How does an antibody grip a patch that is oily on one side and charged on the other? This site, on a bacterial fructose-6-phosphate aldolase of the TalC/MipB family, set leucine and phenylalanines beside a cluster of aspartates and an arginine. A binder had to cover the hydrophobic surface while finding partners for the polar groups it buried.

The target sequence was: MHTLASQGIKTNVTLIFSVAQGLMAAKSGATYISPFVGQLDDGGNEGLKLIRDLRTVMDNYGFSTEIIASSLRTIKDVEEVAIASSHIAAIPEALIPSLWEHALTTEGIAQYTRDWGNMNGPT

The starting antibody Fv, with each chain numbered sequentially, was: VH: EVQLVESGGGLMRPGGSLKLSCAASGFTFSDHGMSWVRQTPEKRLEWVAYISSKGRRIYYADTEKGRFTISRDNAKNTLYLQLSSLKIEDTAMYYCVRLSISGGFIDYWGQGTSVTVSS VL: DIKMTQSPSSMYASLGERVTFTCKASQDVMQLVSWFQQRPGKSPKTLIYRASFLADGVPSRFSGSGSGQDYSLTISSLEYEDMGVYFCLQNLDYPYTFGGGTKLELK

Structure prediction before any mutation:
């Protein structure tokens, strides 16, 4: 990990289930760490607490490592990890339609419509 | 020592109802997510339902289609599965399973309780 | 739904043999795969979690490996008590799904 980062190679350490795991990955030079929120929640831990704690550790030590909140199961999960200051959220494809329906405002709808039009050409 | 002891199974006719119980001991029940898994007569394992440690999140398999209700009583260290509108294909051994706080995998299985649905 | 496929449905092996079970997922399951043993007449028992981690109390002759869509469980030297059915499970996403099982029998 550390050797790869020193060569400019971006790395993502996945399956982070504890602060200690995230800290070790960050100290080794990881570009990203990916905590798995859903599986922690399944077992009875608070995946959201891990996100908050990892963000605090990254900020306290000044690491450039970014958090990718992973294994998100609901729209509420996406919203909560954003509030918890995760740098990135990995949104499952199955949630994208619901995100559009529940979270969109007039401005949000307009932005997505413009992006879609550009991708498919003028209509 | 972690123990999960299911009860409440029996022989039923189609359309009947049963409530399965799982008595938990040897660990802090309220800290763990729990699930029900069943094993058909053909020995296939099927996940049935999940409930989070505090009961706030619940998921069901599509095959039950709103006929089953999972619940828990953390004061009594007991997991429940209410089976309603029973069908012949619900015939199975029903297992209570504990999910690990270290990533949600099944770490302990109960003894199982048998449900038979026949006309 | 993520499909977990185990083949073959039955194996025959002799005591002391190395035995390998396989499980293929219909998509990448990010090593969130568990293996279970079910002895005749008993409830299942967890052997492996997260593809390669040995559960507490499981003999070191059991090991797991794999990534992406392809996973395996190995018994390095078969013992009599290892007879039974072996199942894999993915816990990446709901519904959690099991493989169909592989029955291990003495030759």
């Amino acid at each position: 990990m550390h050797t790869l980062a020193s060569q400019g190679i971006k790395t993502n350490v996945t399956l982070i289930f504890s602060v200690a795991q995230g800290l070790m990955a960050a100290k080794s030079g990881a570009t990203y760490i990916s905590p798995f929120v859903g599986q922690l929640d399944d077992g009875g831990n608070e995946g959201l607490k891990l996100i908050r704690d990892l963000r605090t550790v990254m900020d306290n030590y000044g690491f450039s490592t970014e958090i990718i909140a992973s294994s998100l199961r609901t729209i509420k999960d996406v919203e909560e990890v954003a509030i918890a200051s995760s740098h990135i959220a990995a949104i499952p494809e199955a949630l994208i339609p619901s995100l559009w329906e529940h979270a969109l405002t007039t401005e949000g709808i307009a932005q997505y419509t413009r992006d879609w039009g550009n991708m498919n050409g003028p209509t | 020592e972690v123990q999960l002891v299911e009860s409440g199974g029996g022989l039923m006719r189609p359309g009947g109802s049963l409530k399965l119980s799982c008595a938990a001991s040897g660990f802090t029940f309220s800290d763990h997510g729990m699930s029900w898994v069943r094993q058909t007569p053909e020995k296939r394992l099927e996940w049935v339902a999940y409930i989070s440690s505090k009961g706030r999140r619940i998921y069901y398999a599509d095959t039950e289609k709103g006929r089953f209700t999972i619940s828990r009583d953390n004061a009594k260290n007991t997991l429940y599965l209410q089976l309603s509108s029973l069908k012949i294909e619900d015939t199975a051994m029903y297992y209570c399973v504990r999910l690990s706080i270290s990533g949600g995998f099944i770490d302990y299985w109960g003894q199982g309780t048998s449900v038979t649905v026949s006309s | 739904d993520i499909k977990m496929t185990q083949s073959p449905s039955s194996m025959y092996a002799s005591l002391g043999e190395r035995v390998t079970f396989t499980c293929k997922a219909s998509q990448d399951v990010m090593q969130l795969v568990s293996w279970f043993q079910q002895r005749p007449g008993k409830s299942p028992k967890t052997l492996i979690y997260r593809a390669s981690f040995l559960a507490d109390g499981v003999p070191s002759r059991f090991s797991g490996s794999g990534s992406g869509q392809d996973y395996s469980l190995t018994i390095s030297s078969l013992e009599y008590e290892d007879m039974g059915v072996y199942f894999c499970l993915q816990n990446l996403d709901y519904p959690y799904t099991f493989g169909g099982g592989t029955k291990l029998e003495l030759k």

Nobody measured binding here; every structure and outcome came from a model that predicts structures.

At the outset, the light chain covered the target's L15, F17 and F36 and reached its D42 and R73, while the heavy chain followed the stretch from Q39 to N45. Each trial was compared with the parent sequence, meaning the best design up to that point.

We begin with heavy-chain K54->D, a charge reversal in CDR-H2, where the lysine had no steady contact with the target. Predicted binding was unchanged, and the mutation was set aside. The aspartate found no partner either, so this charge probably lay too far away to matter.

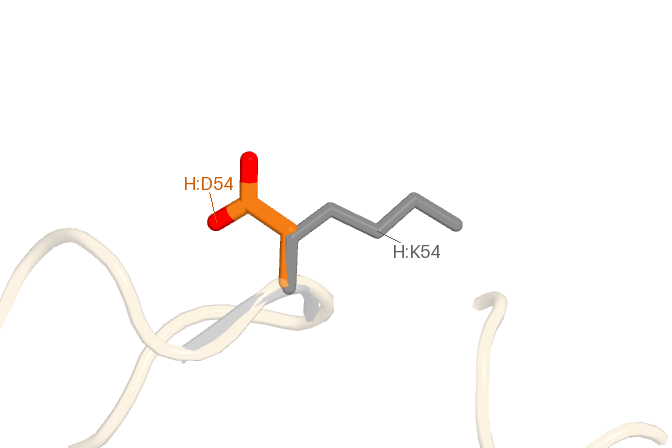
Heavy-chain K54->D, with the old side chain in gray and the new one in orange; target residues, blue in these close-ups, are too distant to appear. Dashes in these pictures mark polar contacts in a single prediction; some don't hold up in repeat predictions, and the text doesn't count them.

The second trial was heavy-chain Y50->T, also in CDR-H2. The tyrosine had hydrogen-bonded to the backbone of target D41 and rested against D42. Predicted affinity was higher, and this became the parent sequence. Threonine made no steady contact, but heavy-chain Y59 now lay against target R73. Removing a bulky ring may have let its neighbors settle more comfortably.

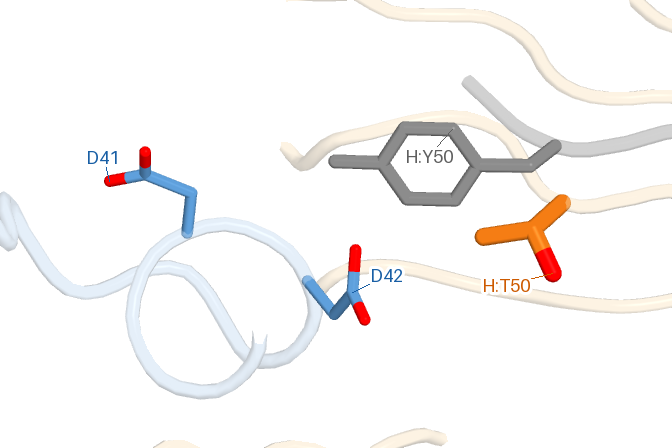
Heavy-chain Y50->T beside target D41 and D42.

The third trial paired heavy-chain Y59->R with light-chain Y96->W. Besides that Y59 contact with R73, it put at stake the hydrogen bonds from Y96, in CDR-L3, to target D42 and R73. Predicted binding stayed about level, and neither mutation was kept. Tryptophan leaned on D42 without those bonds, and the arginine sat near the like charge of R73. Heavy-chain R57 gained packing on target D41 but lost its salt bridge to D77, and light-chain M30 lost touch with target T14. The contacts did not explain why these losses cost so little.

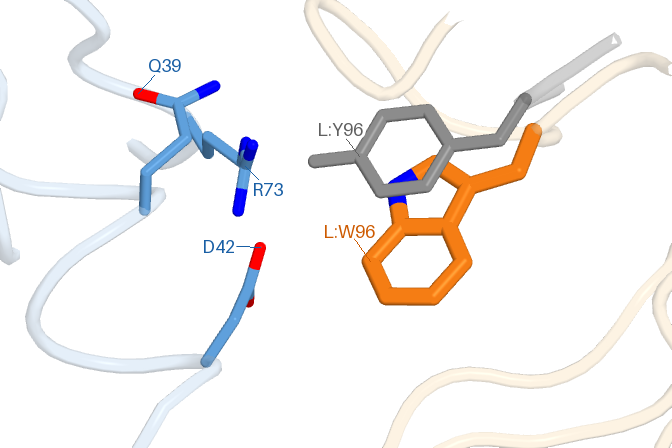
Light-chain Y96->W with target Q39, D42 and R73.

The same two tyrosines, both partners of target R73, were next changed by heavy-chain Y59->F and light-chain Y96->S. The pair was predicted to destabilize the complex and was dropped. No reliable binding pose emerged. Serine was plausibly too short to reach D42, though the hydroxyl missing from position 59 could also have mattered.

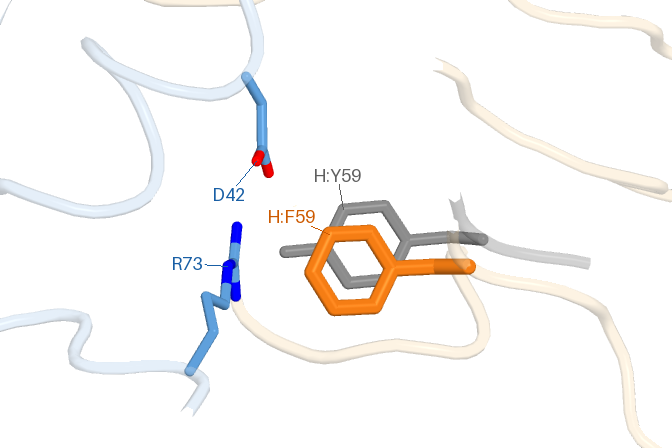
Heavy-chain Y59->F near target D42 and R73.

Trial five combined heavy-chain Y59->F and I101->Q with light-chain Y96->R. Along with the tyrosines, it altered a CDR-H3 residue that made a backbone hydrogen bond with target N45. Predicted affinity was lower, so the parent sequence stood. The model could not place this antibody with confidence, and the blame could not be divided among the three mutations.

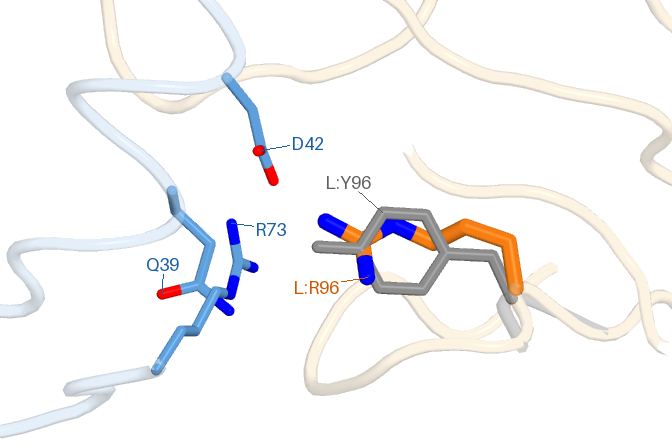
Light-chain Y96->R, laid onto the earlier design's pose, with target Q39, D42 and R73.

Then came light-chain Y94->P and Y96->M. Both CDR-L3 tyrosines had hydrogen-bonded to target D42, and both contacted R73. Predicted binding was sharply reduced, and the pair was discarded. The pose was uncertain, but neither replacement could donate a side-chain hydrogen bond to D42, and proline may also have distorted the loop.

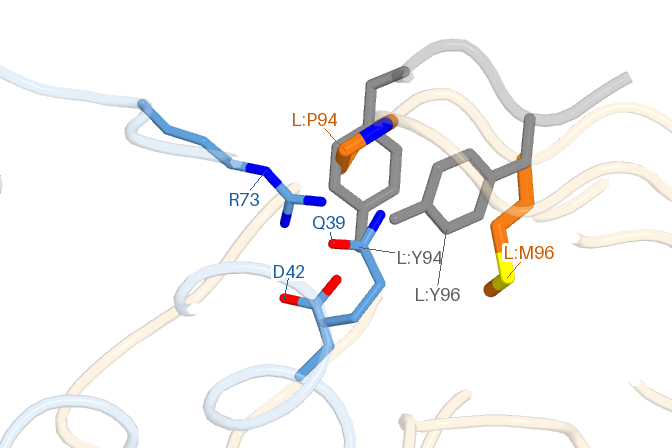
Light-chain Y94->P and Y96->M with target Q39, D42 and R73.

In trial seven, heavy-chain G103->E accompanied light-chain Y94->D. The CDR-H3 glycine had only grazed target F17 and Q39, whereas Y94 lay across D42 and R73. This variant was predicted to destabilize the complex severely and went no further. With no dependable structure, I can only suggest that two new carboxylates suited a site already rich in aspartate poorly, especially one replacing a partner of D42.

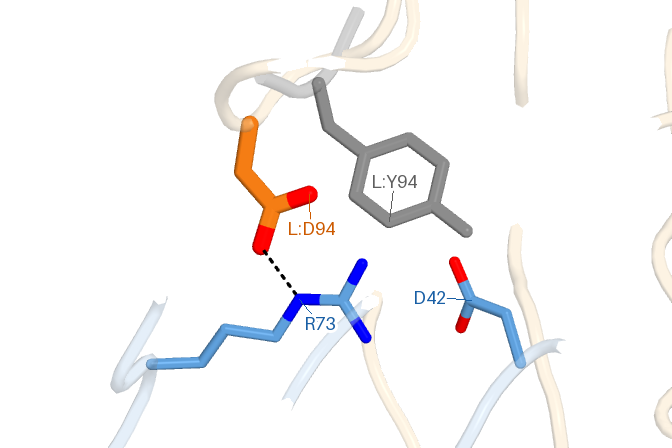
Light-chain Y94->D beside target D42 and R73.

Heavy-chain S102->V and light-chain L92->N followed. The serine had brushed target F17 from CDR-H3, and the leucine, in CDR-L3, made a backbone hydrogen bond with target Q39. Predicted affinity was much lower, and both were rejected. No convincing pose was found. Position 92 may have needed a hydrophobic side chain, or branched valine may have strained CDR-H3.

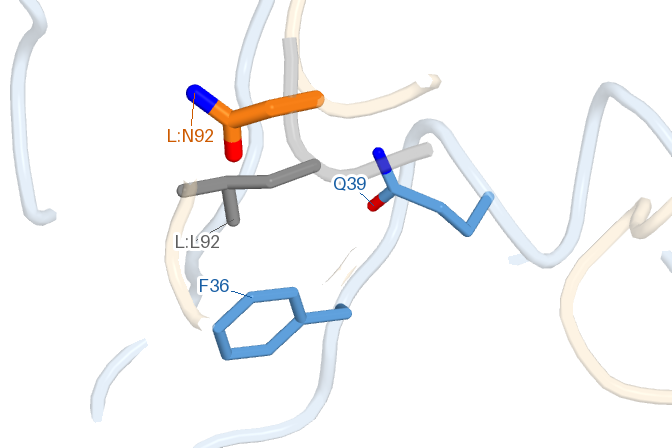
Light-chain L92->N with target F36 and Q39.

Trial nine made heavy-chain S102->W and G104->A together with light-chain Y94->W. S102 had scarcely met target F17, G104 bonded backbone to backbone with Q39, and Y94 engaged D42 and R73. Predicted binding was greatly reduced, leaving the parent sequence in place. The binding mode was again unresolved. Every replacement added bulk, so crowding was a reasonable guess, and this was the third large loss to involve Y94.

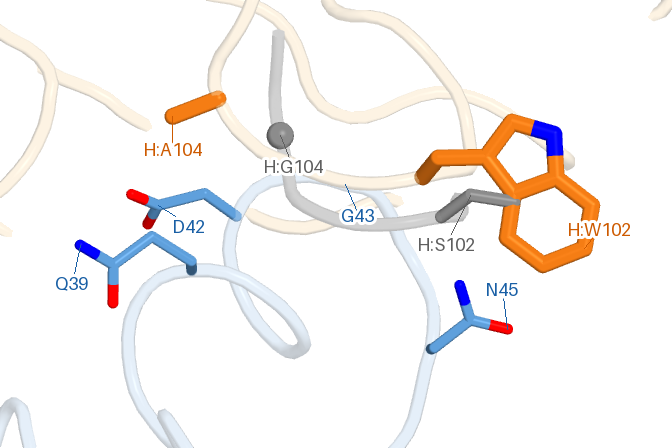
Heavy-chain G104->A and S102->W with target Q39, D42, G43 and N45.

The tenth trial joined heavy-chain K54->D, at the position without a steady contact, to light-chain L92->W, at a backbone link to target Q39. Predicted binding was improved, and both entered the parent sequence. Tryptophan preserved that link and spread its ring over target F36 and S71, while heavy-chain R57 added packing on D41. Since D54 still had no partner and had been neutral alone in the starting design, the tryptophan probably supplied the gain.

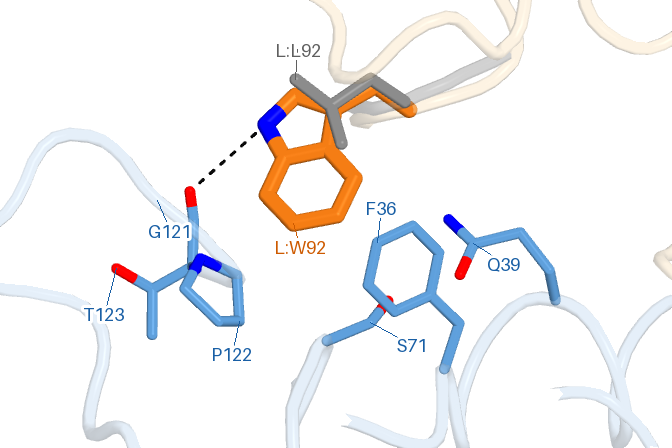
Light-chain L92->W with target F36, Q39, S71 and residues G121 to T123.

Next was light-chain L32->F in CDR-L1, where leucine nestled among target L15, F36 and Q39. Predicted affinity fell a long way, and leucine stayed. Phenylalanine kept those neighbors and added F17, and heavy-chain D54 gained a hydrogen bond to target N45. However, heavy-chain I101 lost its bond to N45, and light-chain Q31 came away from target L15. The ring apparently overfilled a snug space and shifted the interface.

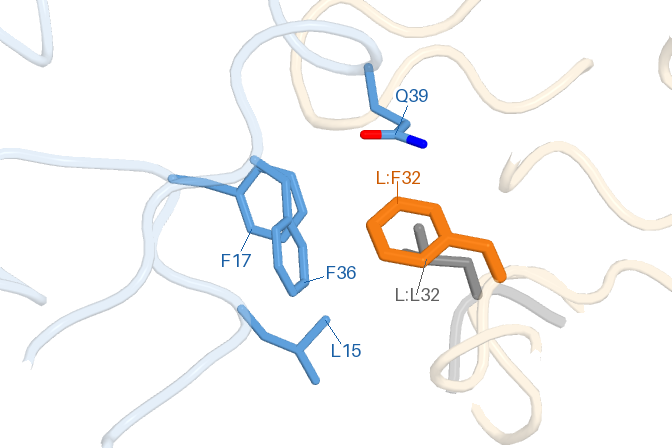
Light-chain L32->F among target L15, F17, F36 and Q39.

Trial twelve brought heavy-chain H32->N and I101->Y with light-chain M30->Q. H32, in CDR-H1, had skimmed target G43; I101 held its backbone bond with N45; and M30, in CDR-L1, rested on F36. Predicted binding was essentially unchanged, and none was retained. Asparagine and glutamine reproduced the old contacts, while tyrosine lay against target G44 and N45 and hydrogen-bonded to the latter. These positions seemed tolerant.

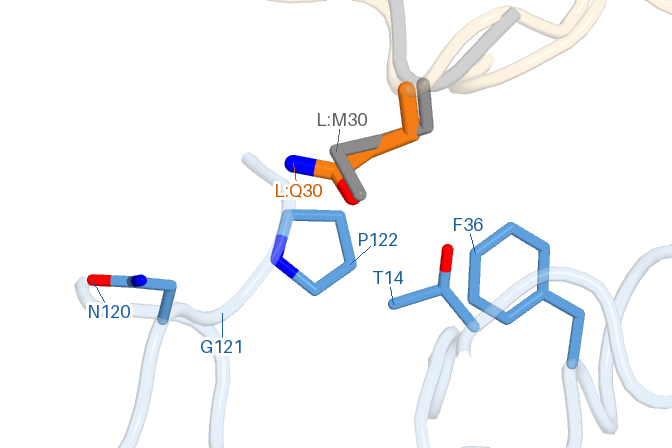
Light-chain M30->Q with target T14, F36 and residues N120 to P122.

Trial thirteen combined heavy-chain H32->I with light-chain N91->D and Y96->R. H32 had only its glancing contact with target G43, N91 in CDR-L3 made a backbone bond with Q39, and Y96 bridged D42 and R73. The set was predicted to stabilize the complex and became the parent sequence. R96 formed a salt bridge with D42 despite the nearby positive charge of R73. I32 and D91 kept their predecessors' contacts, and heavy-chain I101 gained packing on N45. The salt bridge was an attractive explanation, but Y96->R had also appeared in the loss of trial five, so context mattered. Perhaps D91 offset the added charge; no variant isolated either mutation.

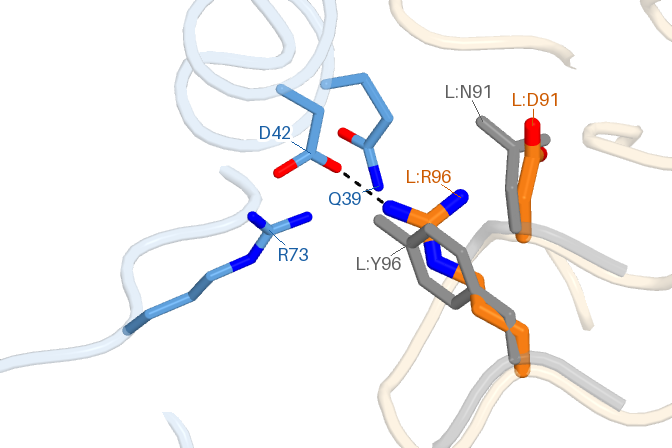
Light-chain Y96->R and N91->D with target Q39, D42 and R73.

Heavy-chain I101->K was then tried alone, replacing a residue that both packed against target N45 and made a backbone bond with it. Predicted affinity held steady, so isoleucine remained. Lysine maintained both interactions and also touched G44, suggesting that the backbone bond depended little on side-chain identity.

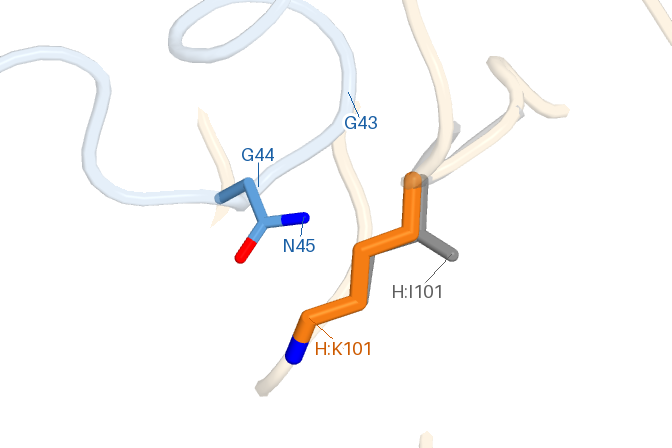
Heavy-chain I101->K beside target G43, G44 and N45.

Trial fifteen paired heavy-chain D31->S with light-chain R50->N. The CDR-H1 aspartate had lightly touched target G43 and G44, and the CDR-L2 arginine lay against F17. There was no appreciable change in predicted binding, and the pair was not adopted. Serine stayed peripheral and asparagine only grazed L15 and F17, so the arginine's packing had probably contributed little.

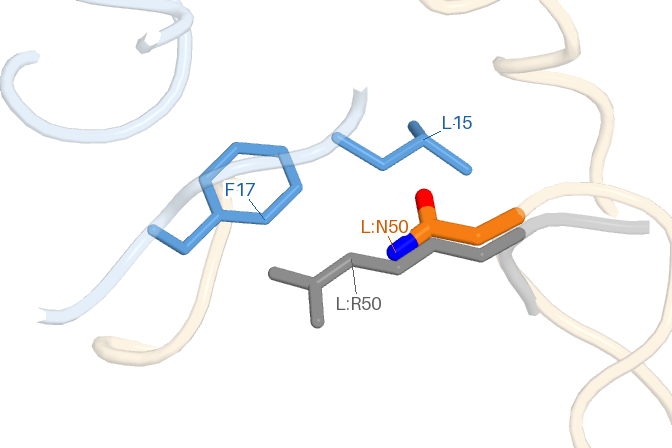
Light-chain R50->N near target L15 and F17.

The best design overall came from trial thirteen, carrying heavy-chain H32->I, Y50->T and K54->D and light-chain N91->D, L92->W and Y96->R. Its predicted binding was greatly improved over the start, although the modelled interface was only moderately confident.

Its sequence was: VH: EVQLVESGGGLMRPGGSLKLSCAASGFTFSDIGMSWVRQTPEKRLEWVATISSDGRRIYYADTEKGRFTISRDNAKNTLYLQLSSLKIEDTAMYYCVRLSISGGFIDYWGQGTSVTVSS VL: DIKMTQSPSSMYASLGERVTFTCKASQDVMQLVSWFQQRPGKSPKTLIYRASFLADGVPSRFSGSGSGQDYSLTISSLEYEDMGVYFCLQDWDYPRTFGGGTKLELK

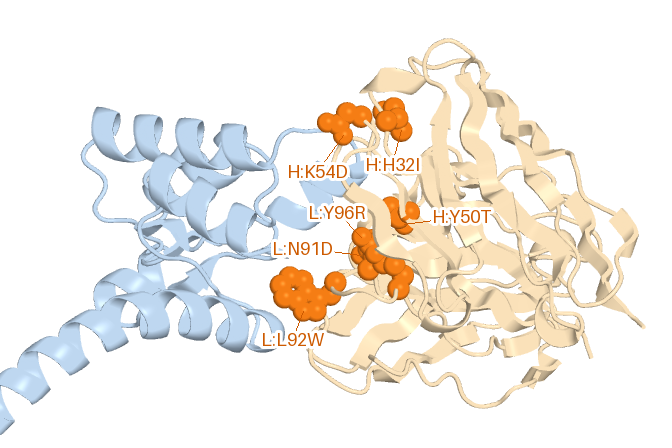
The whole final complex, with the target in pale blue, the antibody in pale orange and the side chains that differ from the start as orange spheres.

So what did this target want? On its hydrophobic side, the predictions favored a large aromatic at light-chain 92 against F36, with leucine rather than phenylalanine at light-chain 32. Around D42 and R73, they favored tyrosine at light-chain 94, arginine at 96 in the company of D91, and small threonine at heavy-chain 50, with Y59 resting on R73. Heavy-chain R57 paired with target D41 and D77, while heavy-chain G33 and G104 made backbone bonds to G43 and Q39. Heavy-chain 31, 54 and 101 and light-chain 30 and 50 appeared more forgiving. The predictions argued against overfilling the space beside L15 and F36 and, on the evidence of combined mutations only, against replacing light-chain Y94, leaving D42 without hydrogen-bond donors, or enlarging heavy-chain 102 to 104.